Reshaping a helical minibinder against a halobacterial nucleotidyltransferase domain

A phenylalanine stood out at this site, projecting from a target helix beside a run of aspartates on the neighbouring strands. The target was a polymerase beta nucleotidyltransferase domain-containing protein from Halobacteria, and the binder was a three-helix minibinder of 84 residues. All structures and binding changes described here were predicted by computation, and none was observed experimentally.

Target sequence: MNDETGSEQSREAVLEDLRDVLADHPVSFALVFGSTARGTATGESDLDVAVEFRDVRPGDDGYSDTYLRTHVAVAEAISGDVDVVDVHSMSPEFASIAFGEGTVVVGSESRRDELEAELAREPSLKRARERVTGAARRLREGG

Starting binder sequence: DDEDLEEIEELMFEMAEVLEELVEAAERGDRRRARRERRELRRLAKRLIRALYYGGIRDRAFRRRAIEFLSEVFAALKMLRRRQ

Co-folded model of the target and the binder:
């Protein structure tokens, strides 16, 4: 009886597949977090990937294409649910979770420490909810 | 294009509504409902990403704002999961 390739055994296989796909994209730093990163992935699995791009930041020309291409590529290469976020798009609360739980897969621990110091702050559910609601409202109103 | 834009707007509205349901479930400690809403929100996010990537949306500002919206959704998902 054959299991699916890369099923429950395979945190390390998932991370290797992730490194392989990210190597084809302009990613200079990547951190994984979520249940797969903690090595506890049974039942409801997720993989969360925080990335920094080498040459573009949110708001730059070409950023949206780079982000979307990378996200789709990761989602196609990795079995299961995967979310890709840019470290420079994270709210301070999200950054606190990601850096508190995460394992570096691209780049250095030194870069991790720099980003954590720069970006992370105390979590606030109220602020997170307000940010989502506000973003949806702004899109509807601002066109 | 016009149909793609309308679909994306409907997805984002639906995602905001699912997020409010998720917040309510989390505040009540209803773990089963919270898990169900998180799964739905991720399903919708996947659809949104694919619509943005494969769709014919030419408005760069709209695409950028939709990606910013996705970032806020992912943040909320992780904040609410920690309360579990």
């Amino acid at each position: 009886m054959n299991d699916e390739t890369g099923s429950e055994q395979s945190r390390e296989a998932v991370l290797e597949d992730l490194r392989d796909v990210l190597a084809d994209h302009p990613v200079s730093f990547a951190l994984v977090f979520g249940s797969t990163a903690r090595g506890t992935a049974t039942g409801e699995s997720d993989l969360d990937v925080a990335v920094e791009f080498r040459d573009v930041r949110p708001g730059d020309d070409g950023y949206s294409d780079t982000y979307l291409r990378t996200h789709v590529a990761v989602a196609e290469a990795i079995s299961g649910d995967v979310d890709v976020v840019d470290v420079h798009s994270m709210s301070p609360e999200f950054a606190s979770i990601a850096f508190g739980e995460g394992t570096v897969v691209v780049g250095s621990e030194s870069r991790r420490d720099e980003l954590e110091a720069e970006l992370a702050r105390e979590p606030s559910l109220k602020r997170a909810r307000e940010r989502v609601t506000g973003a949806a409202r702004r899109l509807r109103e601002g066109g | 294009d016009d149909e793609d834009l309308e679909e994306i707007e409907e997805l984002m509205f639906e995602m905001a509504e699912v997020l409010e349901e998720l917040v309510e479930a989390a505040e009540r400690g209803d773990r089963r409902r919270a898990r169900r809403e998180r799964r739905e929100l991720r399903r919708l996010a996947k659809r949104l990403i694919r619509a943005l990537y494969y769709g014919g949306i030419r408005d760069r500002a709209f695409r950028r704002r939709a990606i910013e919206f996705l970032s806020e959704v992912f943040a909320a998902l992780k904040m609410l999961r920690r309360r579990q």

The phenylalanine, target F94, met F74, A75 and K78 of the binder's third helix. The second helix lay along target L68, H71 and V72, and the first touched target V132 and L139. Basic binder side chains paired with target D46, D48, D81 and D83. Each round changed the working design, meaning the best so far, and was judged against it.

In the first round, R63Y and A75L made the binder less sticky toward the target in the prediction. Binder position 63 traded a salt bridge with target D65 for packing on S64 and L68, while the leucine reached beyond target F94 to E93 and A128. Binder S71 and Y54 lost their hydrogen bonds to the target. Extra bulk against F94 may have displaced the helix, but the two changes could not be separated, and neither was kept.

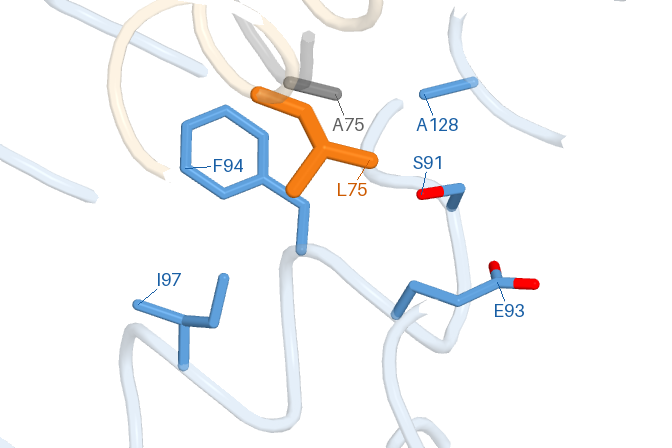
Binder A75L near target E93, F94 and A128, with the old side chain gray, the new one orange and target residues blue. Dashes in these pictures mark polar contacts in a single prediction; only those that persist from model to model count as bonds in the text.

The next change, R64N, left the predicted interaction essentially alone. In the binder's third helix, the arginine had only grazed target G59 and S64, and the asparagine grazed S64. There was apparently little to lose, and the working design stood.

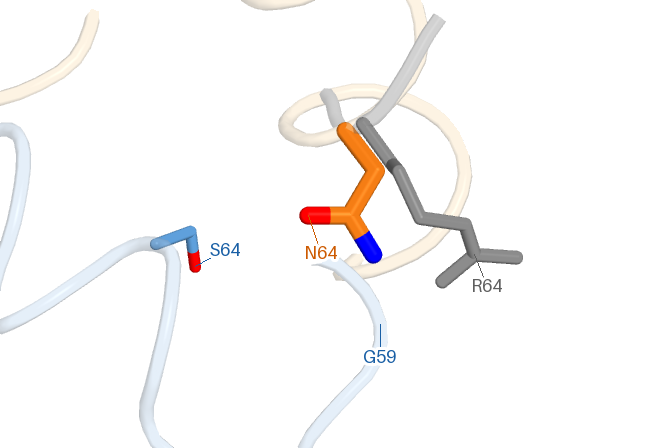
Binder R64N near target G59 and S64.

With Y53N and F62L, modelled engagement of the target persisted about unchanged. Binder Y53, in the second helix, had lain on target L68, R69 and V72; asparagine kept L68 and V72, and the adjacent binder Y54 also settled on V72. Position 62 made no lasting target contact either way. The ring at 53 seemed dispensable, but the pair was not adopted.

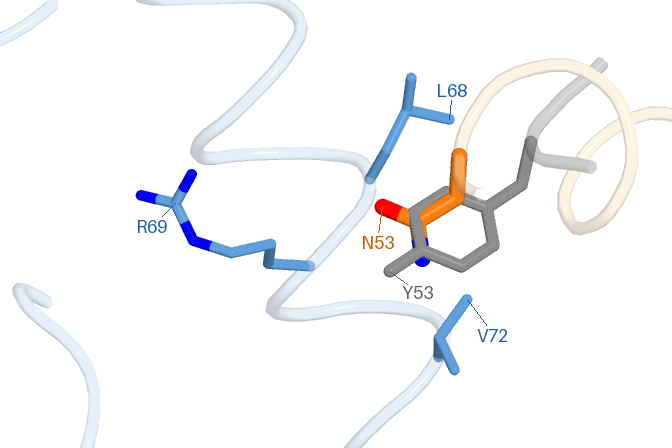
Binder Y53N beside target L68, R69 and V72.

Carrying L19A, the binder formed a weaker predicted interaction than the working design did. Both side chains touched target V132 from the first helix, but a methyl group buries much less surface than a leucine. That probably loosened the fit, and binder S71 also lost its hydrogen bond to the target backbone. The leucine stayed.

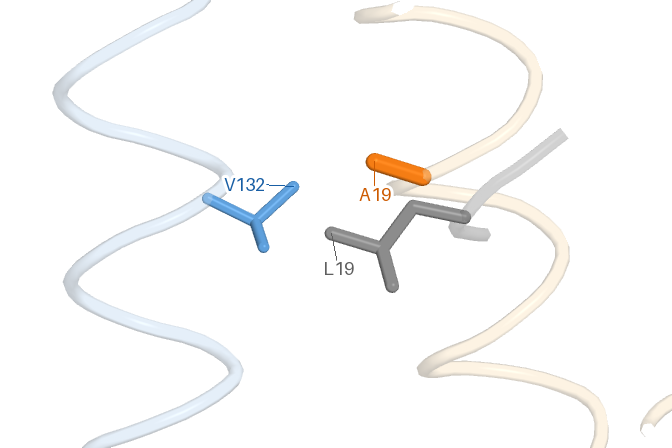
Binder L19A facing target V132.

F69I and R82Y came next, and predicted binding was greatly diminished. In the third helix, binder F69 had had no consistent target contact, while R82 had lain against target I97. The variant could not be placed reliably on the target, so there were no new contacts to explain the loss or assign it to either change. Both were dropped.

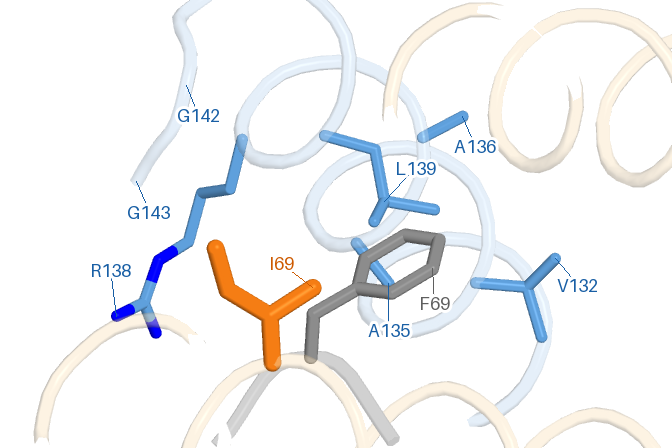
Binder F69I with target V132, A135, A136 and L139.

The L52Y variant was predicted to perform far worse than the working design. Binder L52, in the second helix, had packed leucine against leucine on target L68. With tyrosine, the position of the binder became uncertain. A large ring with a hydroxyl may simply not have fitted that nonpolar contact, and the change was discarded.

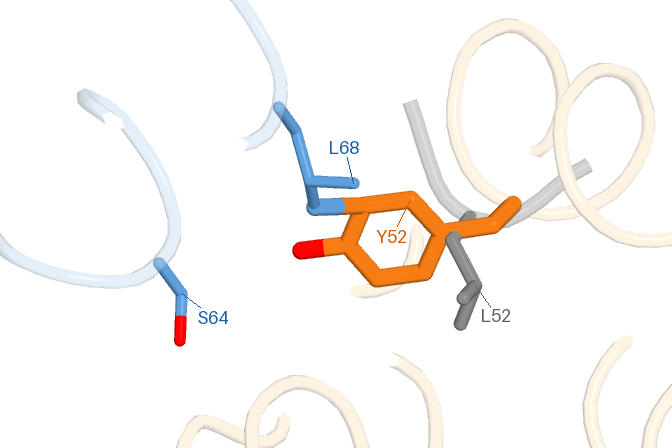
Binder L52Y near target S64 and L68.

Together, R64T and S71H rendered the binder far stickier in the model. Binder S71 had hydrogen-bonded to the backbone of target S89. Histidine bonded instead to the backbone of D86 and packed on target Y67, V85 and S89, so the imidazole supplied both a polar partner and a flat surface that serine lacked. Threonine at 64 merely brushed target S64. The contacts suggested histidine was the main contributor, though it was never tested alone. Both changes entered the working design.

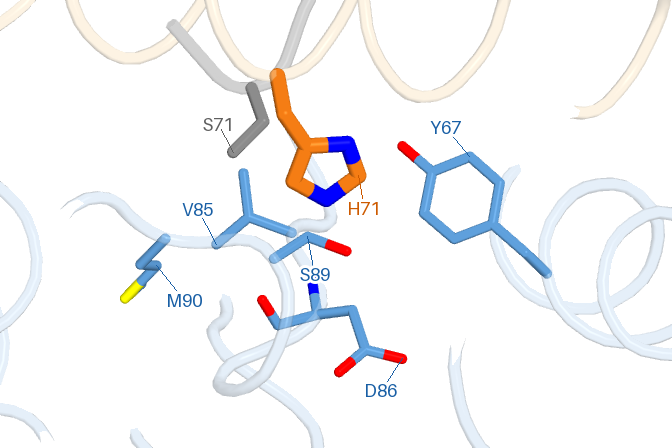
Binder S71H among target Y67, V85, D86 and S89.

The thing to know about F13L was that it hardly altered the computed interaction. Binder F13, in the first helix, had rested on target L139 and R140, and leucine held on to neither. That contact near the end of the target chain seemed to matter little. The working design kept its phenylalanine.

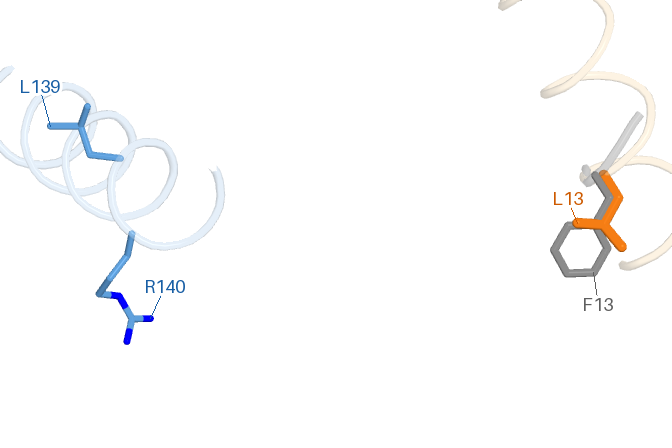
Binder F13L near target L139 and R140.

Predicted engagement by the F74R variant stayed about level. Binder F74 had packed on target H71, D83, V85 and F94. Arginine still lay against D83 and F94, formed a salt bridge with D83, and hydrogen-bonded to target Y67, H71 and the backbone of V84. In this partly polar pocket, the new bonds plausibly made up for the lost ring. The change was not carried forward.

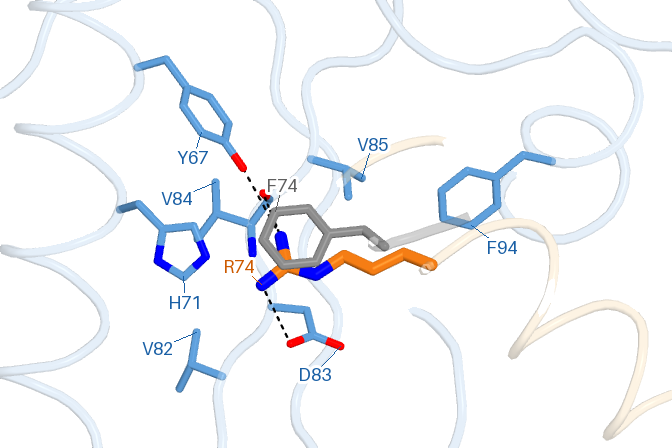
Binder F74R among target Y67, H71, D83, V84 and F94.

With R63Y alone, the binder's modelled interaction roughly matched that of the working design. Tyrosine again gave up the salt bridge to target D65 and packed on S64 and L68, apparently an even trade, and it was not kept. This cast suspicion on A75L for the first round's loss, although the surrounding sequence had since changed.

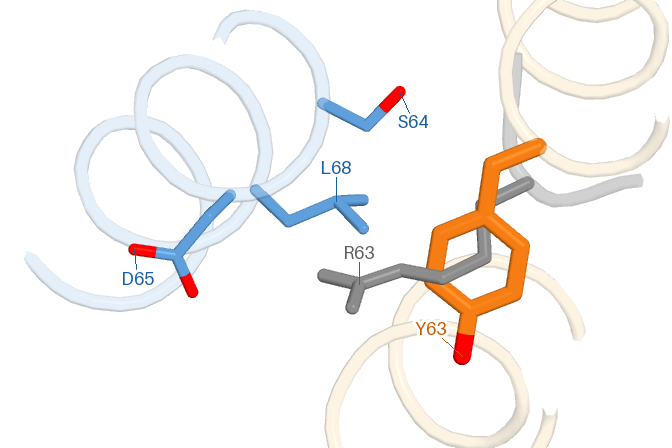
Binder R63Y near target S64, D65 and L68.

When F74L and A75V were examined, predicted binding fell sharply. Leucine at 74 kept target D83 and V85 but lost H71 and F94, and it could offer none of arginine's compensating bonds. Valine at 75 still touched target F94, but brought a branched side chain that suits helices less well than alanine. Either change could have been responsible, and both were set aside.

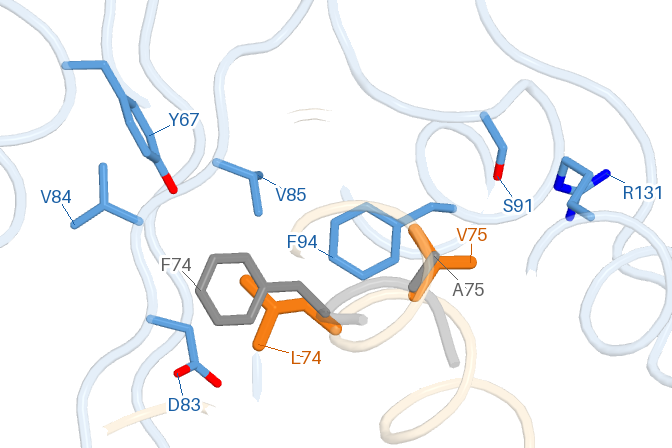
Binder F74L and A75V near target D83, V85 and F94.

Against the target, the R60E variant was predicted to do better than the working design. Near the start of the third helix, binder R60 had formed a salt bridge with target D61. Glutamate instead packed on target S64 and hydrogen-bonded to both its side chain and its backbone. S64 lies near the beginning of a target helix, where free backbone amides welcome a carboxylate, which may explain why an acid suited this acidic neighbourhood. Binder I67 also gained target Y63, and K78 gained F33. R60E joined the working design.

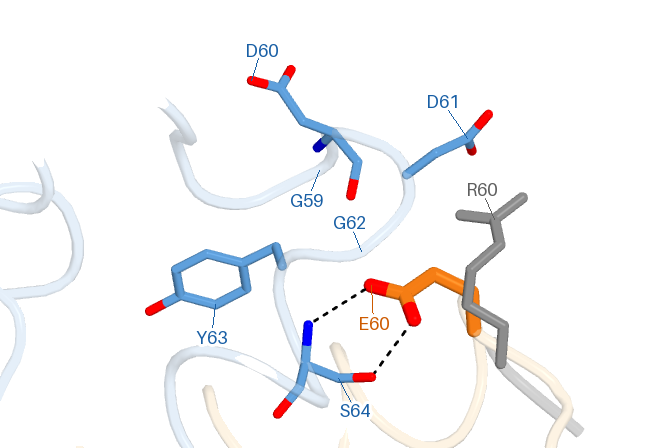
Binder R60E beside target D61, Y63 and S64.

A75V with K78R left the binder much less sticky, according to the model. Arginine preserved the lysine's packing on target F33, F94 and I97 and its salt bridge to D48, and added one to E101. Valine reached target A128 as well as F94, but binder M79 lost E93 and A128. Every variant with a larger residue at 75 had now fared worse, which suggested crowding, although each had carried a second change. Neither change was retained.

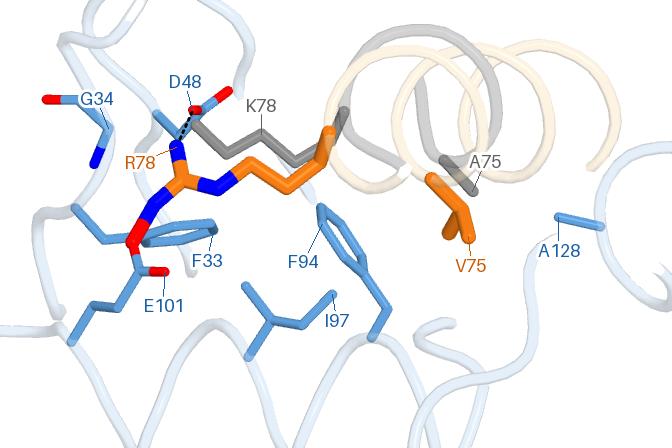
Binder K78R and A75V near target F33, D48, F94, E101 and A128.

The pair I67T and R82M greatly weakened the predicted interaction. Binder I67 had nestled among target Y63, S64, Y67 and L68, whereas the smaller, polar threonine touched only Y67. Methionine at 82 kept target I97 but could not maintain the salt bridge to E101. Binder E60 also lost its packing on target S64. With plausible costs at both positions, neither could take the blame alone, and the working design stood.

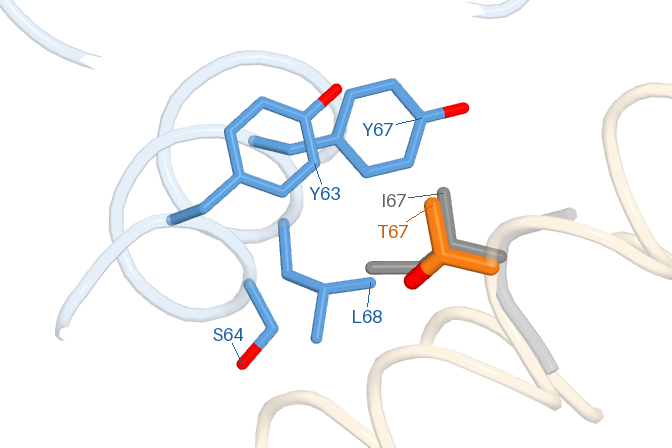
Binder I67T among target Y63, S64, Y67 and L68.

Computed engagement was much the same with Y53L and R83L. Leucine at 53 covered target L68, R69 and V72 just as tyrosine had, again suggesting that no ring was needed. At the end of the third helix, leucine at 83 packed on target L125, which arginine had only skimmed. With no evident gain, the pair was left out.

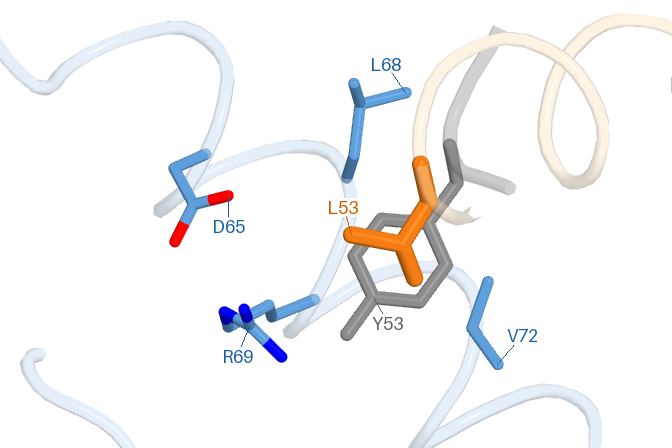
Binder Y53L against target L68, R69 and V72.

Carrying L80D, the binder had a predicted interaction comparable to the working design's. Binder L80 had packed on target L125, and aspartate made no persistent target contact. As in the previous round, covering L125 seemed to count for little, and the change was not kept.

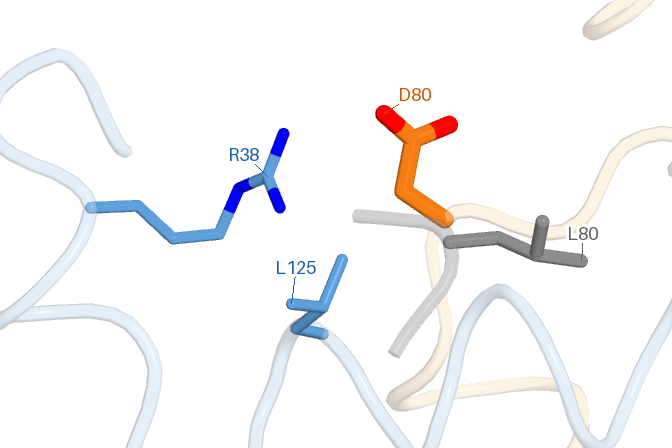
Binder L80D near target L125.

The best design overall therefore carried R60E, R64T and S71H. It was predicted to bind far better than the starting design, with a confidently modelled interface.

Final binder sequence: DDEDLEEIEELMFEMAEVLEELVEAAERGDRRRARRERRELRRLAKRLIRALYYGGIRDEAFRTRAIEFLHEVFAALKMLRRRQ

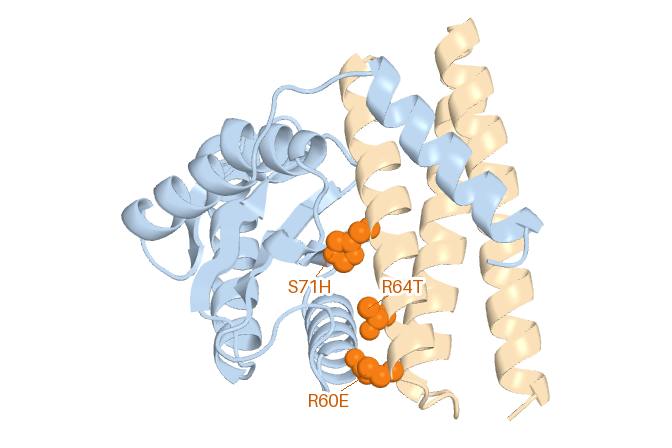
The final complex, with the target pale blue, the binder pale orange and side chains that differ from the start as orange spheres.

For this target, the predictions favored an interface carried by the binder's third helix. They favored glutamate at 60 to hydrogen-bond with target S64, and histidine at 71, introduced alongside threonine at 64, to pack among target Y67, V85 and S89 and bond to the D86 backbone. Position 74 accepted phenylalanine or arginine, both able to reach target D83 and F94. The best design also retained isoleucine at 67 in the patch around target Y67, alanine at 75 against F94, and basic residues at 42, 78 and 82 to meet target D46, D83, D48 and E101. On the other helices, the predictions favored leucine at 19 against target V132 and at 52 against L68.

The changes to avoid, by these predictions, were shrinking 19 and putting tyrosine at 52. Enlarging 75, putting leucine at 74, making 67 polar and replacing R82 were also suspect, on the weaker evidence of paired changes. Binder positions 13, 53, 62, 63, 80 and 83 tolerated the substitutions tried, with no predicted benefit.